# Shaping an antibody against a PTS EIIB domain

The target was a PTS EIIB type-2 domain-containing protein from Actinomycetes: MKHVAVVCGAGVATSSVIRKRIEAHYDVRKIDVNVTQATVMDLLSPQFSADAIVTTVTIPTSIGIPQLSGMPLLLGTDSRVTFEALDQLLGFTSRREDPQA

The starting binder was an antibody Fv: VH: QVQLQQSGPRLVRPSQTLSLTCAISGDSVSATYRIWSWIRQSPSRGLEWLGRTSYDSKWSNDYAVSVKSRITVNPDTSRNQFTLQLNSVTPEDTALYYCARLSVSDDDPPSMYWGQGTLVTVSS VL: QSALTQPASVSGSPGQSITISCTGTSSDIGEDAIITWYQQHPDKAPKVLLYYDDIRASGVSSRFSGSKSGNTASLTISGLQAEDQADYHCSSTLSTGVMVFGGGTKLTVL

The predicted pose of the binder on its target:
Amino acid sequence: MKHVAVVCGAGVATSSVIRKRIEAHYDVRKIDVNVTQATVMDLLSPQFSADAIVTTVTIPTSIGIPQLSGMPLLLGTDSRVTFEALDQLLGFTSRREDPQA
Amino acid sequence: QVQLQQSGPRLVRPSQTLSLTCAISGDSVSATYRIWSWIRQSPSRGLEWLGRTSYDSKWSNDYAVSVKSRITVNPDTSRNQFTLQLNSVTPEDTALYYCARLSVSDDDPPSMYWGQGTLVTVSS
Amino acid sequence: QSALTQPASVSGSPGQSITISCTGTSSDIGEDAIITWYQQHPDKAPKVLLYYDDIRASGVSSRFSGSKSGNTASLTISGLQAEDQADYHCSSTLSTGVMVFGGGTKLTVL
Repeated sequence: MKHVAVVCGAGVATSSVIRKRIEAHYDVRKIDVNVTQATVMDLLSPQFSADAIVTTVTIPTSIGIPQLSGMPLLLGTDSRVTFEALDQLLGFTSRREDPQA
Repeated sequence: QVQLQQSGPRLVRPSQTLSLTCAISGDSVSATYRIWSWIRQSPSRGLEWLGRTSYDSKWSNDYAVSVKSRITVNPDTSRNQFTLQLNSVTPEDTALYYCARLSVSDDDPPSMYWGQGTLVTVSS
Repeated sequence: QSALTQPASVSGSPGQSITISCTGTSSDIGEDAIITWYQQHPDKAPKVLLYYDDIRASGVSSRFSGSKSGNTASLTISGLQAEDQADYHCSSTLSTGVMVFGGGTKLTVL
């Protein structure tokens, strides 16, 4: 089971929005993904692990876990781009639209 | 404190282009995590979202399907404003036009500010 | 024709609770769409009550609450007050970034 950690600043409500949107995206597709909310301090723990981080704050690349911005999921401008990128990071096959020509 | 000040004509003839301007104070049109929108309201159709512009490394736009062939929303960073152009208007475009800013952050609930509204009549 | 269906009017007495529905197709309102609720008094611009289906905007009373299930979103106003008399709108922001509105609901406080 793949694990996505959502990391935000102090705003618990915004973390919950991002988590719920990621969960809904995979639940509709019947894909099991564990989505948790984490703090920046949790990332400093040697016990911390995740397959991807979705974040609204700056996180050092030295942590070694792939990262995406969570801000598009809060804005709602084009969530598809963010979800396609997350699928790629987790190793899932993206859905295809019907070809037009 | 954010304020949106609208300007533009109040009477436009059918087939002409409707142009409105939304001037911004207390924020920057090029700030990230902002959506700059045009929304109109009429008694027969209620509220209608027309389109938006936003900046994140580059400018992007989205438009309502019903007007997509006729609409342009443009940011202007030098004047700190954004504009609506709606081509080939008909009397069905008569409405009260609003500009609006949605701002999001990871700390606070989103905030939305509206311009004062501009009633535009499309008539011969 | 509005993409989202709201009742044209609702009424209630002071102190009662009322609910306003907002319904669409699965493509216009579903698990992945973002629902926003607005209050509009006469001759004023709308103001946001709830973001993200159920998150209250700053300064909005806890008497306003929201929910979404299937293709229906709901706004509930508890402890109805005279100043709640207004028009109420819903919108859905789709995963594409396109936004659609409901037709609006006039709330009368009797």

The site centered on the target's M71, L74 and L75, a hydrophobic helical patch leading into a loop at G76 and T77. The heavy-chain loops met this patch and reached to G11, T14 and T56, while the light-chain loops touched V17, R21, L74, G76 and S79.

Antibody residues are labeled heavy-chain or light-chain and numbered sequentially along each chain. Each round made one mutation in the template, the best design so far. All structures and outcomes were computed rather than measured, and real binding may differ.

## Round 1: heavy-chain D106N

Heavy-chain D106, in CDR-H3, hydrogen-bonded with the target's G11, T14 and T56. Asparagine was likely a wash, so the template stayed. Only the T56 bond survived, suggesting that neither the negative charge nor the other bonds were essential.

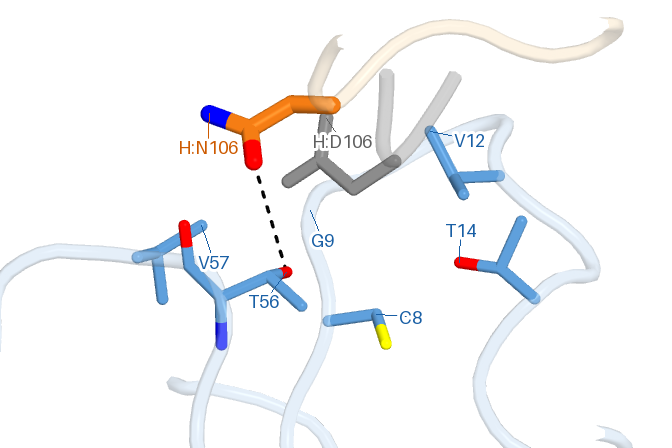
Heavy-chain D106N, with the old side chain gray, the new one orange, and target residues including T14 and T56 blue. Dashes in these pictures mark polar contacts in a single prediction; the description keeps to bonds found in a majority of the models.

## Round 2: light-chain T93Y

Let's talk about light-chain T93Y, in CDR-L3, where threonine rested against the target's G76. It hurt predicted binding badly and was dropped. The model could not settle on a reliable pose, perhaps because a large ring did not fit so close to the target's backbone.

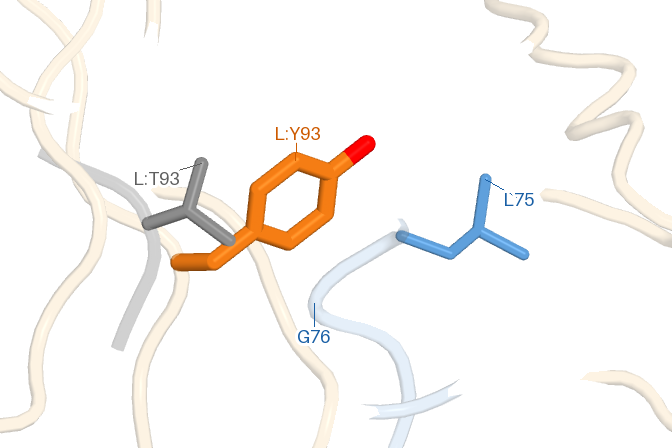
Light-chain T93Y with the target's L75 and G76.

## Round 3: heavy-chain S105Y

Heavy-chain S105, in CDR-H3, only brushed the target's T14, M71 and L74. Introduced here, tyrosine left predicted affinity about the same and was not kept. A few contacts shifted elsewhere, but the ring merely grazed T14, apparently finding little surface to bury.

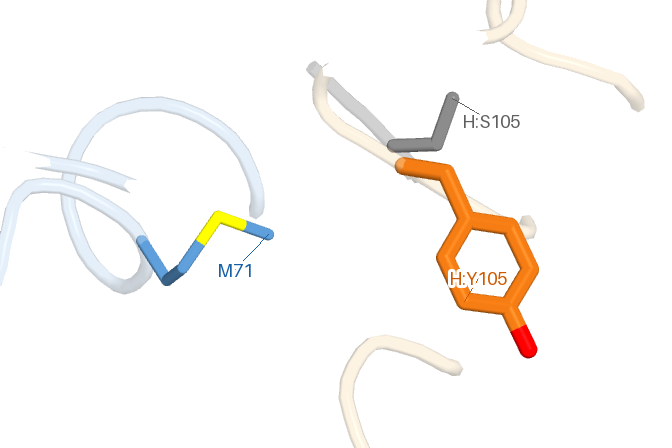
Heavy-chain S105Y with the target's M71.

## Round 4: light-chain T96Y

Light-chain T96, in CDR-L3, skimmed the target's T77, D78 and R80. Tyrosine was likely a setback and was discarded. It did pack against R80, but a bulky ring may have been a poor match for this charged stretch.

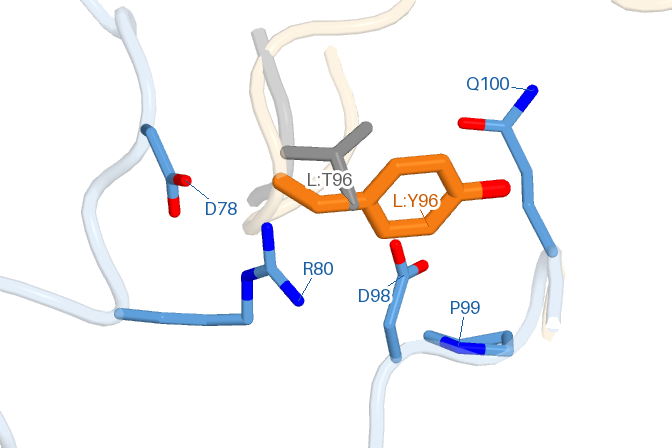
Light-chain T96Y with target residues including D78 and R80.

## Round 5: heavy-chain V104M

Consider heavy-chain V104M, in CDR-H3, where valine nestled against the target's L74 and L75. It hurt predicted binding, so valine stayed. Methionine held L74 but lost L75, and other contacts rearranged. A short, branched side chain probably bridged the two leucines better than a long, flexible one.

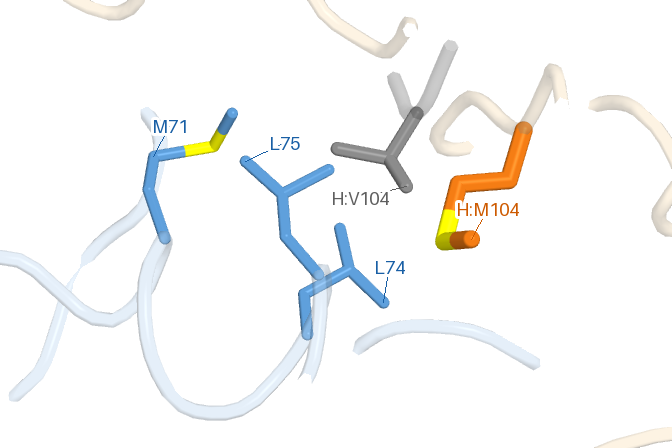
Heavy-chain V104M with the target's M71, L74 and L75.

## Round 6: light-chain T96L

Light-chain T96 lightly touched the target's T77, D78 and R80. With leucine in its place, expected affinity was compromised, and the template held. Like tyrosine, leucine gained packing against R80, which suggested that hydrophobic bulk cost more here than the contact repaid.

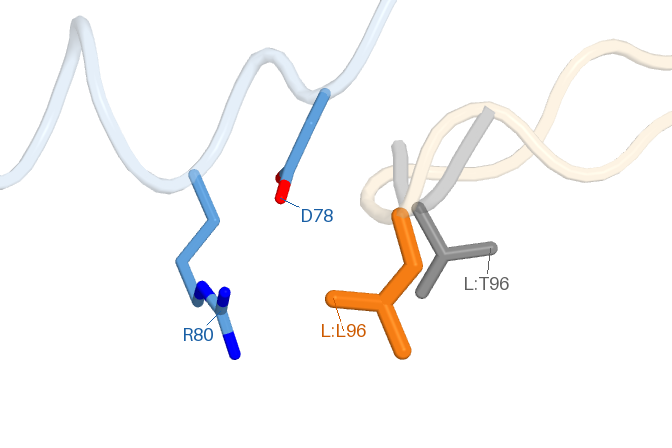
Light-chain T96L with the target's D78 and R80.

## Round 7: light-chain I34P

Light-chain I34, in CDR-L1, leaned on the target's R21. Proline was likely a step backward and was rejected. It still met R21, so the contacts did not explain the result. Its ring, which restricts the backbone, may have strained the loop.

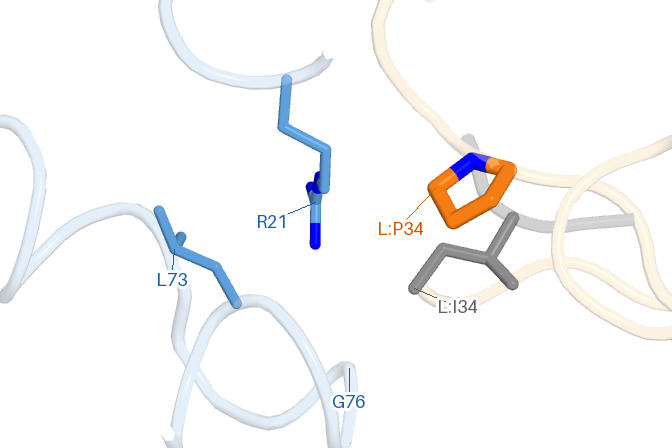
Light-chain I34P with the target's R21, L73 and G76.

## Round 8: light-chain E31P

Let's look at light-chain E31P, also in CDR-L1, where glutamate just reached the target's A24. It helped predicted binding, and this design became the template. Proline packed against the target's V28, and light-chain S95 gained a hydrogen bond to the target's S79. A compact nonpolar ring plausibly suited valine better than a charged side chain did, and may also have steadied the loop.

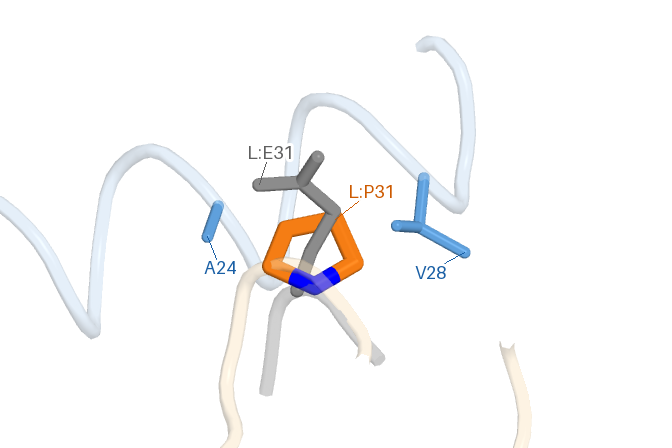
Light-chain E31P with the target's A24 and V28.

## Round 9: light-chain T96N

In the new template, light-chain T96 brushed the target's D78 and R80. With asparagine introduced, predicted affinity was conserved, and threonine stayed. Asparagine made the same faint contacts. Set beside tyrosine and leucine, it pointed to a preference for small, polar side chains here.

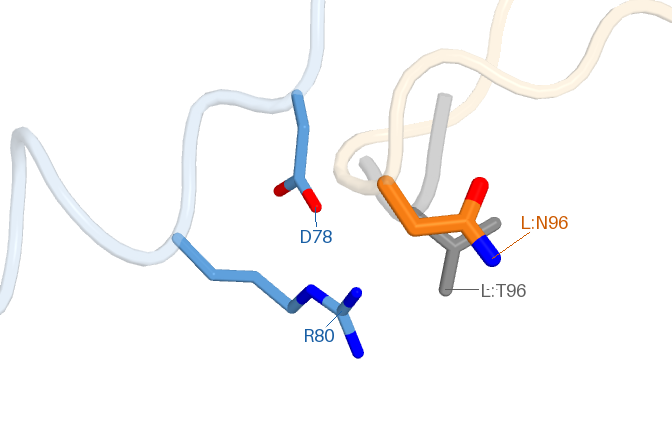
Light-chain T96N with the target's D78 and R80.

## Round 10: heavy-chain Y33M

Heavy-chain Y33, in CDR-H1, lay against the target's M71. Methionine was likely an even trade and was not adopted. It covered M71 too, so that contact seemed to need nonpolar surface more than an aromatic ring.

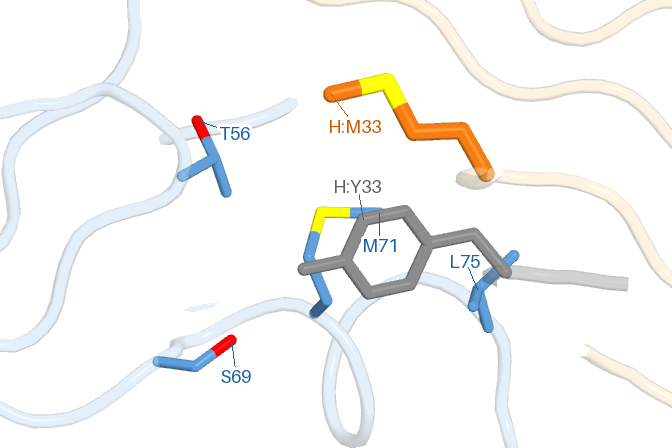
Heavy-chain Y33M with the target's T56, S69, M71 and L75.

## Round 11: heavy-chain I35Y

Let's talk about heavy-chain I35Y, in CDR-H1, where isoleucine sat against the target's L75 and T77. It severely hurt predicted binding and was dropped. Tyrosine kept both contacts and added hydrogen bonds to T77, but heavy-chain R52 lost T77 and light-chain D32 lost a salt bridge to the target's R21. The larger ring may have pushed the interface out of register, outweighing its new bonds.

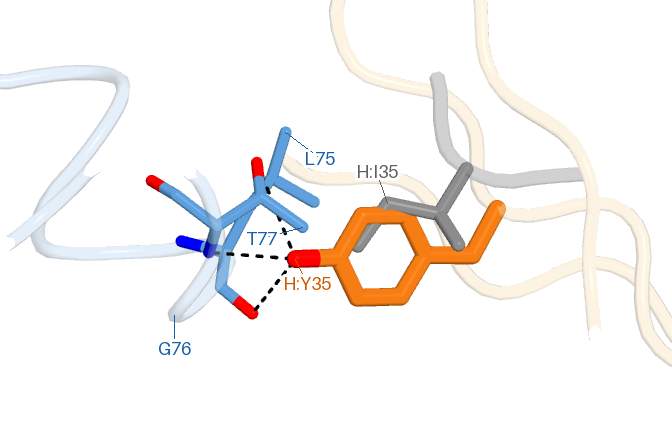
Heavy-chain I35Y with the target's L75, G76 and T77.

## Round 12: heavy-chain R34V

Heavy-chain R34, in CDR-H1, made only glancing contact with the target's L75. Putting valine there lowered expected affinity, so arginine stayed. Valine grazed L75 as well, and contacts were even gained elsewhere, leaving the decline unexplained. Arginine may have supported the antibody's own structure.

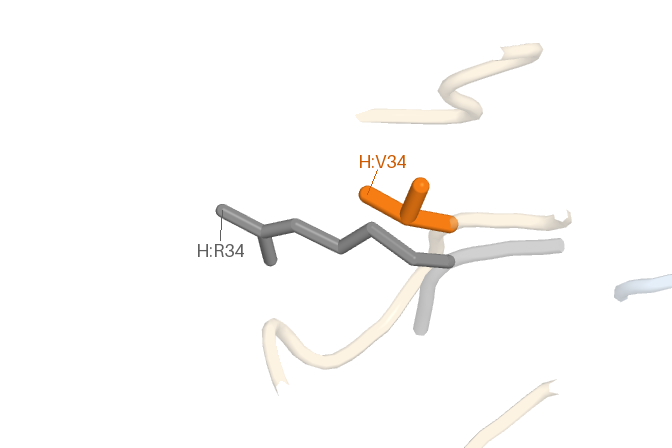
Heavy-chain R34V, with the old binder laid onto the new pose and no target residue close enough to draw.

## Round 13: light-chain G97A

Light-chain G97, in CDR-L3, skirted the target's G76, T77 and D78. Alanine was likely a setback and was not kept. Its methyl group met T77, but light-chain S95 lost its backbone-to-backbone hydrogen bond with the target's S79. Glycine's small size or flexibility probably let the backbones line up.

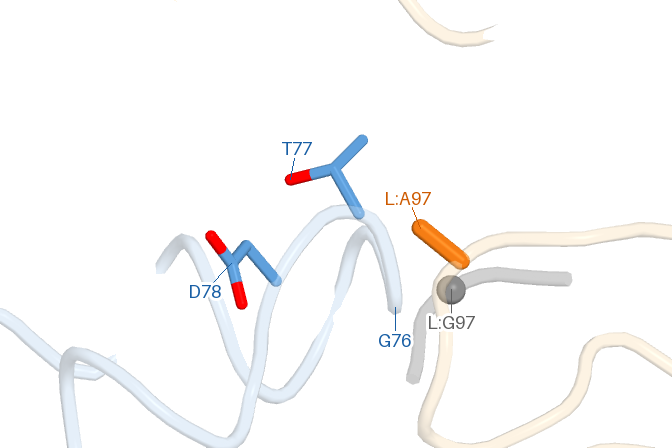
Light-chain G97A with the target's G76, T77 and D78.

## Round 14: light-chain L94P

Consider light-chain L94P, in CDR-L3, where leucine had no consistent contact with the target. It helped predicted binding and joined the template. Proline itself only grazed the target's R21, but light-chain T96 now packed against R80, and heavy-chain D106 hydrogen-bonded to the backbone of G9. Meanwhile, heavy-chain I35 lost T77 and light-chain D32 lost its salt bridge. The benefit was probably indirect, perhaps from a stiffer loop.

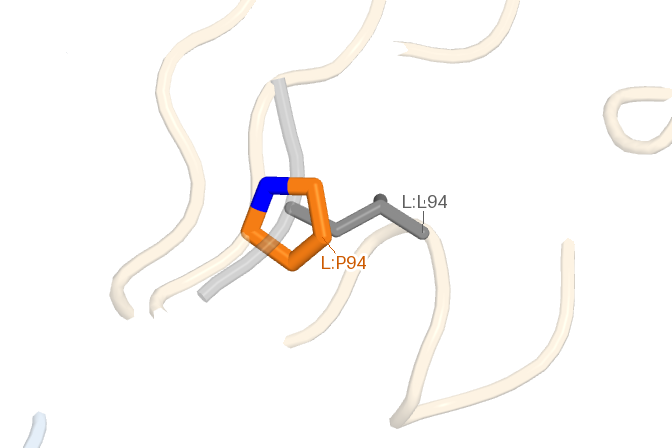
Light-chain L94P, with no target residue close enough to draw.

## Round 15: heavy-chain L102F

Heavy-chain L102, in CDR-H3, scarcely reached the target's L75. Introduced here, phenylalanine improved predicted affinity and was kept. Its ring settled against L75, and heavy-chain D106 gained packing against the target's C8. The larger side chain probably filled spare room beside the hydrophobic patch.

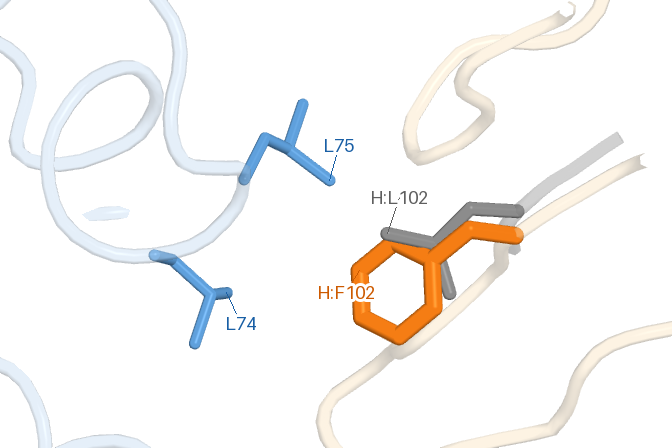
Heavy-chain L102F with the target's L74 and L75.

## The resulting design

The best design combined light-chain E31P, light-chain L94P and heavy-chain L102F. It ranked far above the start, with a confidently predicted interface.

Its sequence was: VH: QVQLQQSGPRLVRPSQTLSLTCAISGDSVSATYRIWSWIRQSPSRGLEWLGRTSYDSKWSNDYAVSVKSRITVNPDTSRNQFTLQLNSVTPEDTALYYCARFSVSDDDPPSMYWGQGTLVTVSS VL: QSALTQPASVSGSPGQSITISCTGTSSDIGPDAIITWYQQHPDKAPKVLLYYDDIRASGVSSRFSGSKSGNTASLTISGLQAEDQADYHCSSTPSTGVMVFGGGTKLTVL

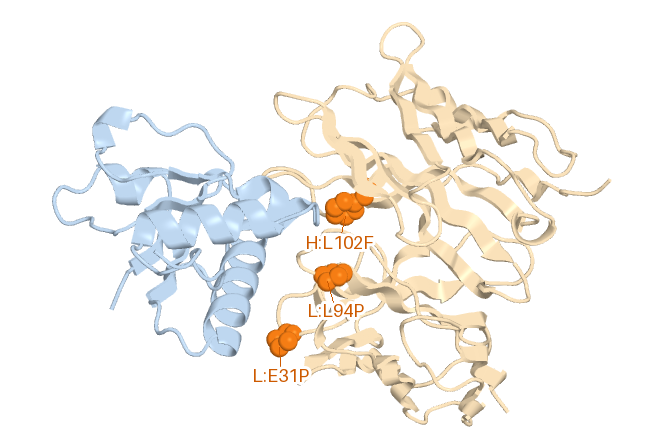
The whole final complex, with the target pale blue, the binder pale orange and side chains that differ from the start as orange spheres.

## What this target wants

The predictions favored closely fitted nonpolar cover for the target's M71, L74 and L75. Heavy-chain I35 and F102 met L75, while heavy-chain V104 and light-chain Y52 met L74. Heavy-chain Y33 covered M71, where methionine served about as well. Size mattered position by position: an aromatic ring helped at heavy-chain 102, whereas compact, branched residues did better at heavy-chain 35 and 104.

Along the target's G76 to R80, the predictions favored small or polar residues: light-chain T93, T96 and G97, with light-chain S95 bonded to the backbone of S79. On the target's helix bearing R21 and V28, they preferred isoleucine at light-chain 34 and proline at light-chain 31. Proline also suited light-chain 94, despite making little contact.

They argued against tyrosine at light-chain 93 or heavy-chain 35 most strongly, and also against hydrophobic bulk at light-chain 96, proline at light-chain 34, alanine at light-chain 97 and valine at heavy-chain 34. Several of those mutations added contacts and still fared worse, so a new contact was best judged together with the fit of the loops around it.